# Mutating an antibody against a DUF3194 protein

The target is a DUF3194 domain-containing protein from Gemmatimonadota: MRARMTTEMLQALRETPEIPDILITRVDSAQQDGDAFLITLTDDEAMAMVEMCQWYIHSDPETGQLTPKAQLFDAIVTAVDEAQA

The starting binder is an antibody Fv: VH: QVQLQESGPGLVKPSETLSLTCTVSGYTINSSDIWGWIRQPPGKGLEWIGSILGKRRTEYNPSLKTRVTISVDTSKNQFSLKLSSVTAADTAVYYCARVLKLESEDTGDSHLIINIWGQGTMVTVSS VL: QSALTQPPSASGSPGQSVTISCTGTSSDVERLDYLSWYQQHPGKAPKLMIYEVSKRLSGVPDRFSGSKSGNTASLTVSGLQAEDEADYYCSSYIPGLATVFGGGTKLTVL

Predicted complex (target, then binder):
């Protein structure tokens, strides 16, 4: 499957502590598509990426909204989920 | 403002399945959201039933786990509870809830709070 | 049975202070660092008051305070007012048990 990601989403993944080597390899192999990038993932890699991103998806208790960092990781999860549909 | 509203039958026969739906308004369900169910028997305390993260990652109270299913329907902006094989002990007010995952500033650990509660709906299990 | 034990009731007169305890087992001490307190008025849904032991949600009066010592968390209500009459529940995540609630404490304002 091929997920569409922005430069900011790729950078968030590259800066993720303990990102699995295979996922960083997929990020580094991204193909430019206009102003965005296409990341090729197997179904298992997509699941691993979603599970990893969930570690960083936190909310502000006052507003109930995702923190700014969490918004990037939520966008990554959304992009992976849309590519699987 | 995010609002939650429970709906479903107020009366369920023993051995049947209790089925409730929570309608989310003022907010669109996202794949990173956590949604929960809590119940409270008349005159008694709160009991956690379980939660769902996104569409598929569930965590259930071990005492109820074999009878509970929580699911999400994004097309209707709803999530649901099914509790099978009910008895009189399952008579309670049932709350749906929005659950938030927080990061501790002191430790970096994740933990959960229940941010928004529905109004609650009474379900009676009776012959 | 809850893994978090609360007294079933507490009471005080207007202007006094009341403390409600929430005690875990000795194995739960570390989990109490993320303990929350919920307030429930009769006939209404609960609402979150305090999270992470002592952090008040915006709009919660500063006469509500939380603390922890060992395996016991405490909610203190100072300057007690009539509207503080409610049920109070502590809650935490217990590994292997998911989220749990204490048994609840009915606070009466005399």
């Amino acid at each position: 499957m091929r997920a569409r990601m922005t430069t900011e989403m790729l950078q968030a993944l590259r800066e993720t502590p303990e990102i699995p080597d295979i996922l960083i390899t997929r990020v580094d192999s991204a193909q430019q598509d206009g102003d965005a990038f296409l990341i090729t993932l197997t179904d298992d890699e997509a699941m691993a990426m979603v599970e990893m991103c969930q570690w960083y998806i936190h909310s502000d208790p006052e507003t109930g909204q995702l923190t700014p960092k969490a918004q990037l990781f939520d966008a990554i999860v959304t992009a992976v989920d849309e590519a699987q549909a | 403002q995010v609002q939650l509203q429970e709906s479903g039958p107020g009366l369920v026969k023993p051995s049947e399945t209790l089925s409730l739906t929570c309608t989310v308004s003022g907010y669109t369900i996202n794949s990173s959201d956590i949604w929960g169910w809590i119940r409270q028997p008349p005159g008694k305390g709160l009991e956690w039933i379980g939660s769902i993260l996104g569409k598929r990652r569930t965590e259930y109270n071990p005492s109820l786990k074999t009878r509970v299913t929580i699911s999400v329907d994004t097309s209707k902006n709803q999530f649901s509870l099914k509790l099978s094989s009910v008895t009189a002990a399952d008579t309670a007010v049932y709350y749906c809830a929005r659950v938030l995952k927080l990061e501790s500033e002191d430790t970096g650990d994740s933990h959960l709070i229940i941010n928004i509660w529905g109004q609650g709906t009474m379900v009676t299990v009776s012959s | 049975q809850s893994a978090l034990t609360q007294p079933p009731s507490a009471s005080g007169s207007p202007g006094q202070s009341v403390t409600i305890s929430c005690t875990g087992t000795s194995s739960d001490v570390e989990r109490l660092d993320y303990l929350s307190w919920y307030q429930q008025h009769p006939g209404k849904a609960p609402k979150l008051m305090i999270y992470e032991v002592s952090k008040r949600l915006s709009g919660v009066p500063d006469r509500f305070s939380g603390s922890k010592s060992g395996n016991t968390a405490s909610l203190t209500v100072s300057g007690l007012q009539a509207e503080d009459e409610a049920d109070y529940y502590c809650s935490s995540y217990i590994p292997g048990l998911a989220t749990v609630f204490g048994g609840g404490t009915k606070l009466t304002v005399l």

The site comprises helical stretches, bearing E51, Q54, D74 and D81, and a loop from I57 to G64. Numbering is sequential along each chain. Binder residues are labelled heavy-chain or light-chain; unlabelled residues are the target's.

All structures and binding effects here are computed, not measured. Each design mutates the incumbent, the best design so far, and is compared with it.

## Heavy-chain S to R at position 31; light-chain Y to H at 51, L to Y at 57

Heavy-chain S31 hydrogen-bonds D81; both light-chain residues rest on P61. Carrying these mutations, the binder is predicted to bind far worse. The arginine forms a salt bridge with D81, but heavy-chain R56 loses its own. Thinner packing around P61 may also contribute.

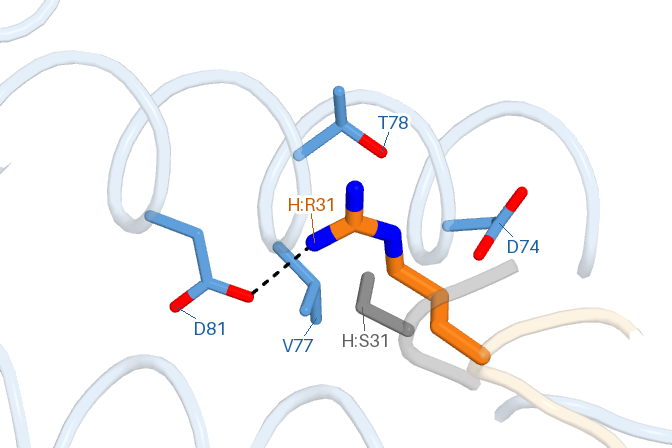
Heavy-chain S to R at position 31 near D74, V77, T78 and D81, with old side chains gray, new ones orange and target residues blue. Dashes in these pictures mark polar contacts in a single prediction; the description keeps to bonds found in a majority of the models.

## Heavy-chain R to F at position 57, L to M at 102; light-chain S to G at 58

Heavy-chain R57 pairs with E51, heavy-chain L102 touches P61, and the light-chain S58 backbone bonds to E62. These mutations leave predicted binding about the same. Phenylalanine covers M47, V50 and E51, perhaps replacing charge attraction with packing; the other contacts persist.

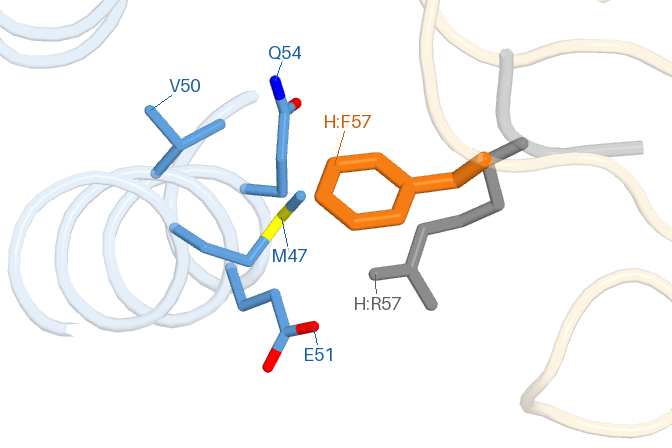
Heavy-chain R to F at position 57, with M47, V50, E51 and Q54.

## Heavy-chain S to G at position 32, L to F at 102, N to V at 115

Heavy-chain S32 touches I57 and hydrogen-bonds D74; heavy-chain L102 contacts P61, which heavy-chain N115 grazes. Introduce these mutations and predicted binding falls sharply. No reliable complex emerges, so contacts cannot explain why.

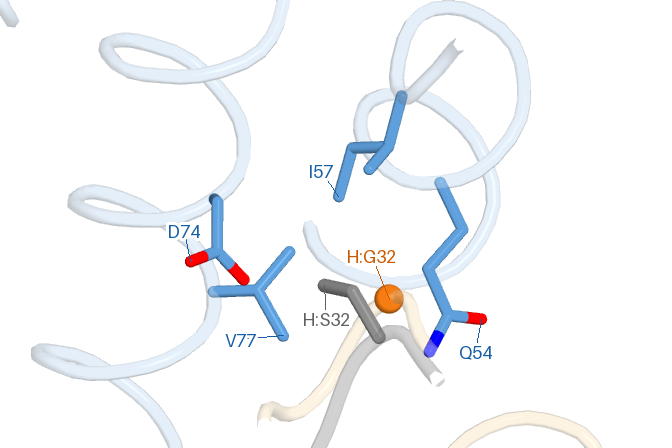
Heavy-chain S to G at position 32, with Q54, I57, D74 and V77.

## Heavy-chain K to N at position 101, L to V at 102, N to Y at 115

Heavy-chain K101 contacts H58 and the Q54 and S59 backbones; the other two lie by P61. Predicted affinity improves, making this design the incumbent.

Asparagine keeps the S59 backbone bond and hydrogen-bonds the W55 and I57 backbones, as suits a short amide. Valine stays on P61, while tyrosine packs against and hydrogen-bonds P61 and G64. A closer grip on the loop plausibly outweighs the lost E51 salt bridge, though no single mutation can be credited.

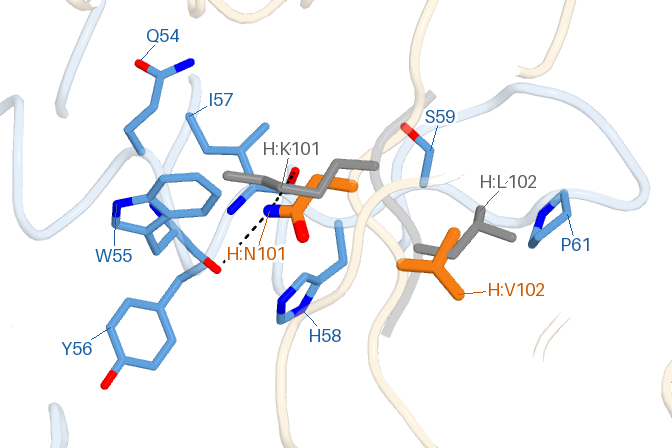
Heavy-chain K to N at position 101 and L to V at 102, with Q54 through S59 and P61.

## Heavy-chain S to R at position 31, R to I at 57; light-chain P to N at 95

Heavy-chain S31 now only skims the helices; heavy-chain R57 and light-chain P95 lie against W55. The mutated binder is expected to bind like the incumbent, which stays. Arginine engages T78 and D81, and isoleucine meets E51, but reduced W55 packing may cancel these gains.

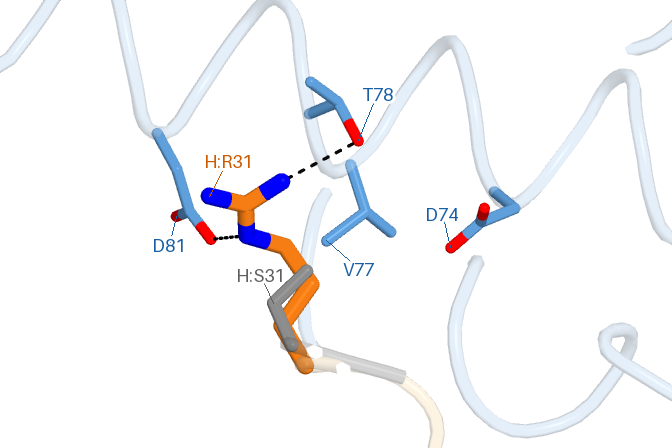
Heavy-chain S to R at position 31, with D74, V77, T78 and D81.

## Heavy-chain S to I at position 31, R to L at 57, Y to G at 115

Heavy-chain S31 makes glancing contacts, heavy-chain R57 touches W55, and heavy-chain Y115 holds P61 and G64. The mutations make little difference to modelled binding. Isoleucine reaches V77 and leucine E51, while glycine lets go of the loop. New polar contacts with D74 and D81 may compensate; evidently the tyrosine is not indispensable.

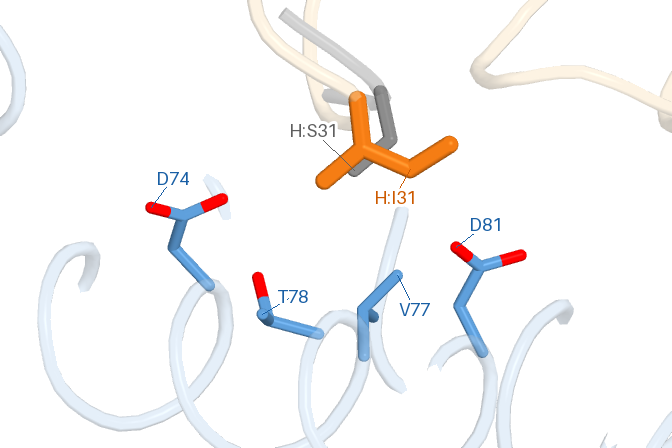
Heavy-chain S to I at position 31, with D74, V77, T78 and D81.

## Heavy-chain L to I at position 100, S to G at 110, I to T at 113

Heavy-chain L100 touches S59, heavy-chain S110 hydrogen-bonds W55 and H58, and heavy-chain I113 meets P61. These mutations bring a steep predicted decline. The new isoleucine still packs, but glycine has no hydroxyl for those bonds and threonine leaves P61, probably loosening the grip.

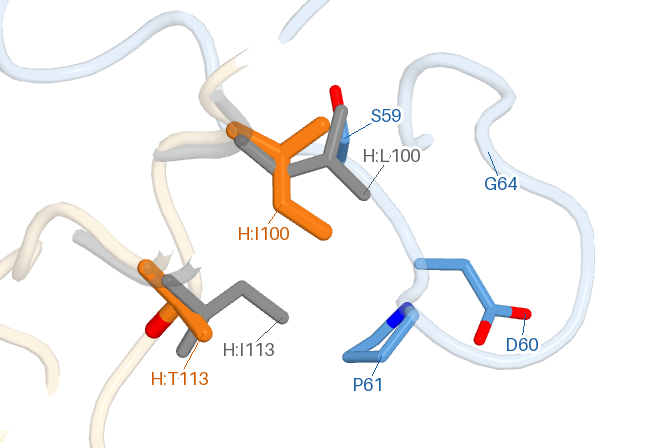
Heavy-chain L to I at position 100 and I to T at 113, with S59, D60, P61 and G64.

## Heavy-chain S to D at position 32, L to G at 100; light-chain R to K at 56

Heavy-chain S32 hydrogen-bonds Q54 and D74, heavy-chain L100 touches S59, and light-chain R56 brushes E62. Computed affinity is greatly diminished. Aspartate sits beside D74, where like charges probably repel. Glycine scarcely reaches S59, and heavy-chain Y115 loses its loop bonds.

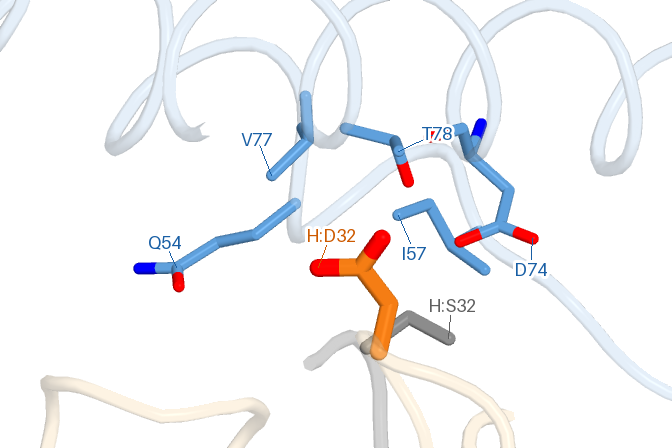
Heavy-chain S to D at position 32, with Q54, I57, D74, V77 and T78.

## Heavy-chain G to D at position 54, R to P at 56, E to D at 103

Heavy-chain G54 grazes Q54, heavy-chain R56 contacts V50 and pairs with D81, and heavy-chain E103 touches H58. With these mutations, the binder is predicted to bind worse. The aspartates pack against Q54 and H58, but proline surrenders the arginine's contacts without replacing them, a plausible cost.

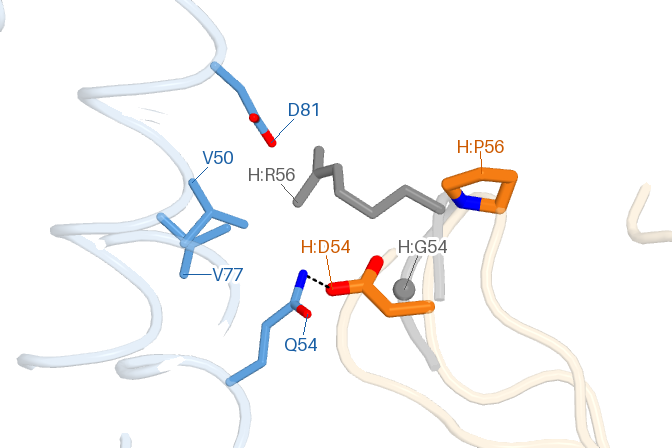
Heavy-chain G to D at position 54 and R to P at 56, with V50, Q54, V77 and D81.

## Heavy-chain G to L at position 54, S to I at 110; light-chain P to F at 95

Heavy-chain G54 sits near Q54, heavy-chain S110 bonds to W55 and H58, and light-chain P95 touches W55. The mutations make modelled binding much weaker. Isoleucine packs where serine hydrogen-bonded, and neither other newcomer finds a steady partner. The lost bonds and eroded W55 packing are likely causes.

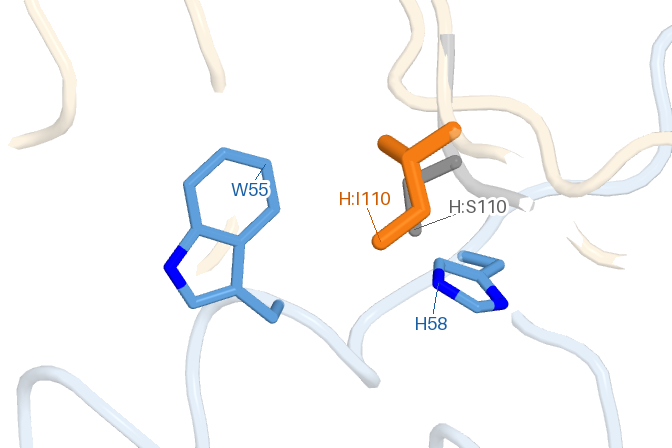
Heavy-chain S to I at position 110, with W55 and H58.

## Heavy-chain L to R at position 100, N to S at 101; light-chain P to I at 95

Heavy-chain L100 touches S59, heavy-chain N101 bonds to the target backbone, and light-chain P95 meets W55. Make these changes and predicted binding drops heavily. The binder's placement is too uncertain to reveal a cause.

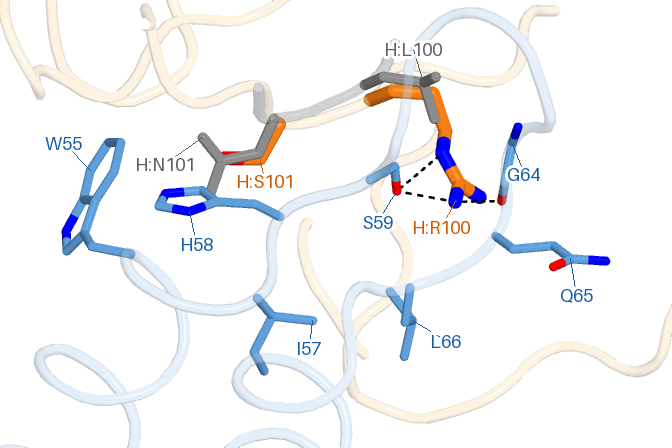
Heavy-chain L to R at position 100 and N to S at 101, with W55, I57 through S59, and G64 through L66.

## Heavy-chain S to L at position 32, L to M at 100; light-chain L to G at 57

Heavy-chain S32 bonds to Q54 and D74, heavy-chain L100 touches S59, and light-chain L57 covers P61. Predicted affinity is lower. Leucine and methionine broaden their packing, but leucine cannot hydrogen-bond D74 and glycine abandons P61. Those losses seem to outweigh the added bulk.

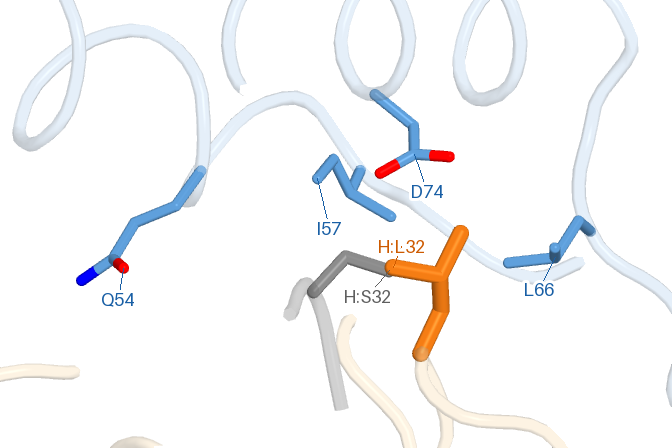
Heavy-chain S to L at position 32, with Q54, I57, L66 and D74.

## Heavy-chain R to F at position 56; light-chain Y to F at 51, P to Y at 95

Heavy-chain R56 contacts V50 and D81, light-chain Y51 touches P61, and light-chain P95 meets W55. This binder is expected to bind about as well as the incumbent, which stays. Heavy-chain F56 spreads over M47, V50, V77 and D81, perhaps offsetting the lost salt bridge and W55 contacts. Light-chain F51 keeps P61 without a hydroxyl.

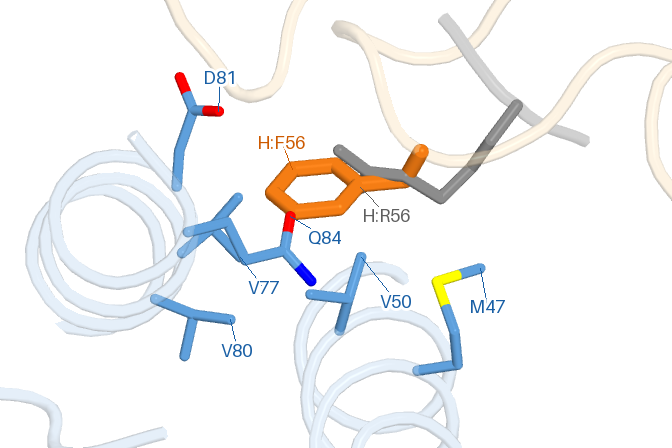
Heavy-chain R to F at position 56, with M47, V50, V77, V80, D81 and Q84.

## Heavy-chain L to S at position 100, L to Q at 112; light-chain P to T at 95

Heavy-chain L100 touches S59; heavy-chain L112 and light-chain P95 flank W55. The mutations greatly weaken computed binding. None of the polar replacements holds its partner firmly, suggesting that this surface needs nonpolar cover.

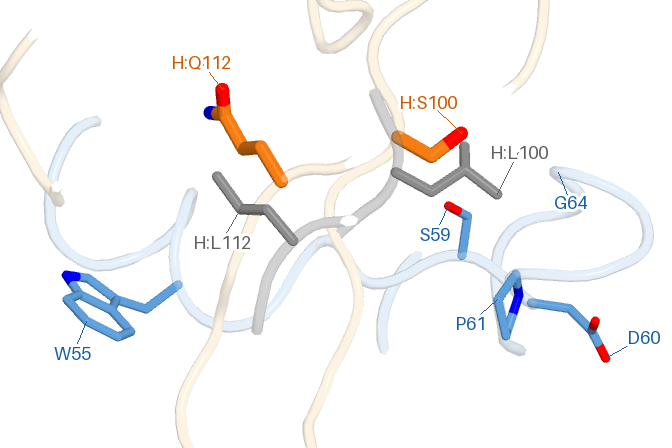
Heavy-chain L to S at position 100 and L to Q at 112, with W55, S59, D60, P61 and G64.

## Heavy-chain S to R at position 31, L to I at 53, R to M at 57

Heavy-chain S31 skims the helices, heavy-chain L53 touches Q54 and W55, and heavy-chain R57 meets W55. Introduce these mutations and predicted binding improves greatly, giving a new incumbent.

Arginine hydrogen-bonds T78 and forms a salt bridge with D81. Isoleucine retains Q54 and W55, while flexible methionine spans E51, Q54 and W55. The same arginine appeared earlier without an overall gain, so the benefit may depend on this accompanying packing.

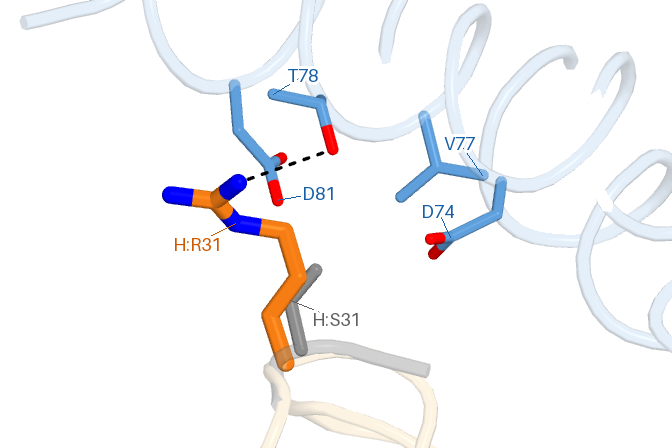
Heavy-chain S to R at position 31, with D74, V77, T78 and D81.

## Heavy-chain D to S at position 33, N to K at 101; light-chain Y to R at 93

Heavy-chain D33 has no steady partner, heavy-chain N101 bonds to W55, I57 and S59, and light-chain Y93 brushes W55. Predicted affinity is far lower. Lysine resumes its original contacts, forfeiting the W55 and I57 bonds, and neighbouring W55 packing recedes. This supports asparagine, although the other mutations could act indirectly.

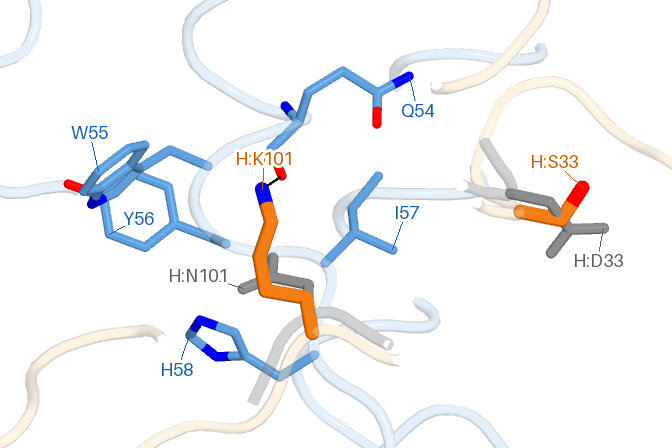
Heavy-chain N to K at position 101 and D to S at 33, with Q54 through H58.

## Heavy-chain S to K at position 32, R to W at 98, V to P at 102

Heavy-chain S32 bonds to Q54 and D74, heavy-chain R98 bonds to G64, and heavy-chain V102 touches P61. So mutated, the binder is predicted to bind far worse. Lysine packs against D74 without a salt bridge, and tryptophan loses G64. Proline keeps P61, but several surrounding hydrogen bonds disappear, probably weakening the hold on the loop.

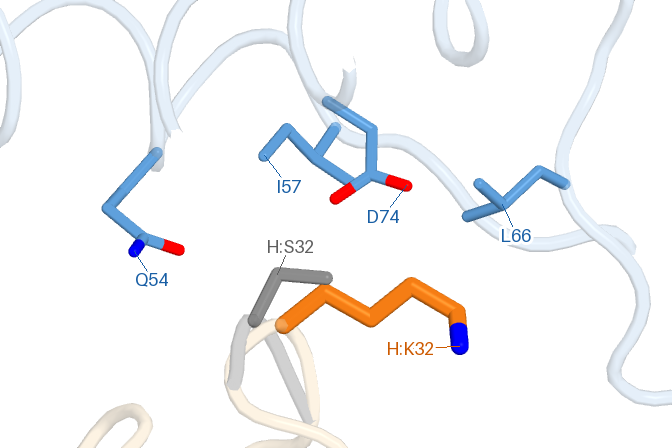
Heavy-chain S to K at position 32, with Q54, I57, L66 and D74.

## The resulting binder

The best design carries heavy-chain R31, I53, M57, N101, V102 and Y115, with the light chain unchanged. Its interface is confidently modelled, and it is predicted to bind far better than the start.

Its sequence: VH: QVQLQESGPGLVKPSETLSLTCTVSGYTINRSDIWGWIRQPPGKGLEWIGSIIGKRMTEYNPSLKTRVTISVDTSKNQFSLKLSSVTAADTAVYYCARVLNVESEDTGDSHLIIYIWGQGTMVTVSS VL: QSALTQPPSASGSPGQSVTISCTGTSSDVERLDYLSWYQQHPGKAPKLMIYEVSKRLSGVPDRFSGSKSGNTASLTVSGLQAEDEADYYCSSYIPGLATVFGGGTKLTVL

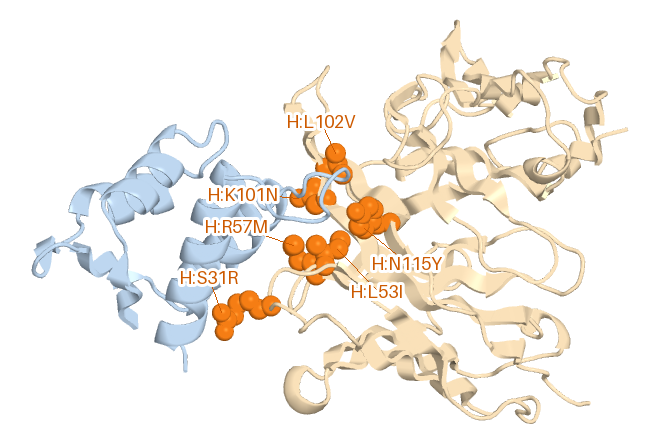
The final complex, target pale blue and binder pale orange, with mutated side chains as orange spheres.

## What this target wants

Because mutations came in groups, these preferences are inferences. The predictions favor compact hydrogen-bonding side chains at the core: heavy-chain S32 against D74, heavy-chain N101 against the W55 and I57 backbones, and heavy-chain S110 against W55 and H58. Heavy-chain R98 adds a bond to G64.

Around them, the predictions favor nonpolar packing. Heavy-chain I53, M57 and L112 cover W55, and heavy-chain L100 rests on S59. Heavy-chain V102, I113 and Y115 surround P61, together with light-chain Y51 and L57. Heavy-chain R31 suits T78 and D81 when that packing is maintained.

Avoid negative charge beside D74 and stripping the cover from W55 or P61. Leave heavy-chain S32, L100 and S110 alone, since every design replacing one is predicted to bind worse.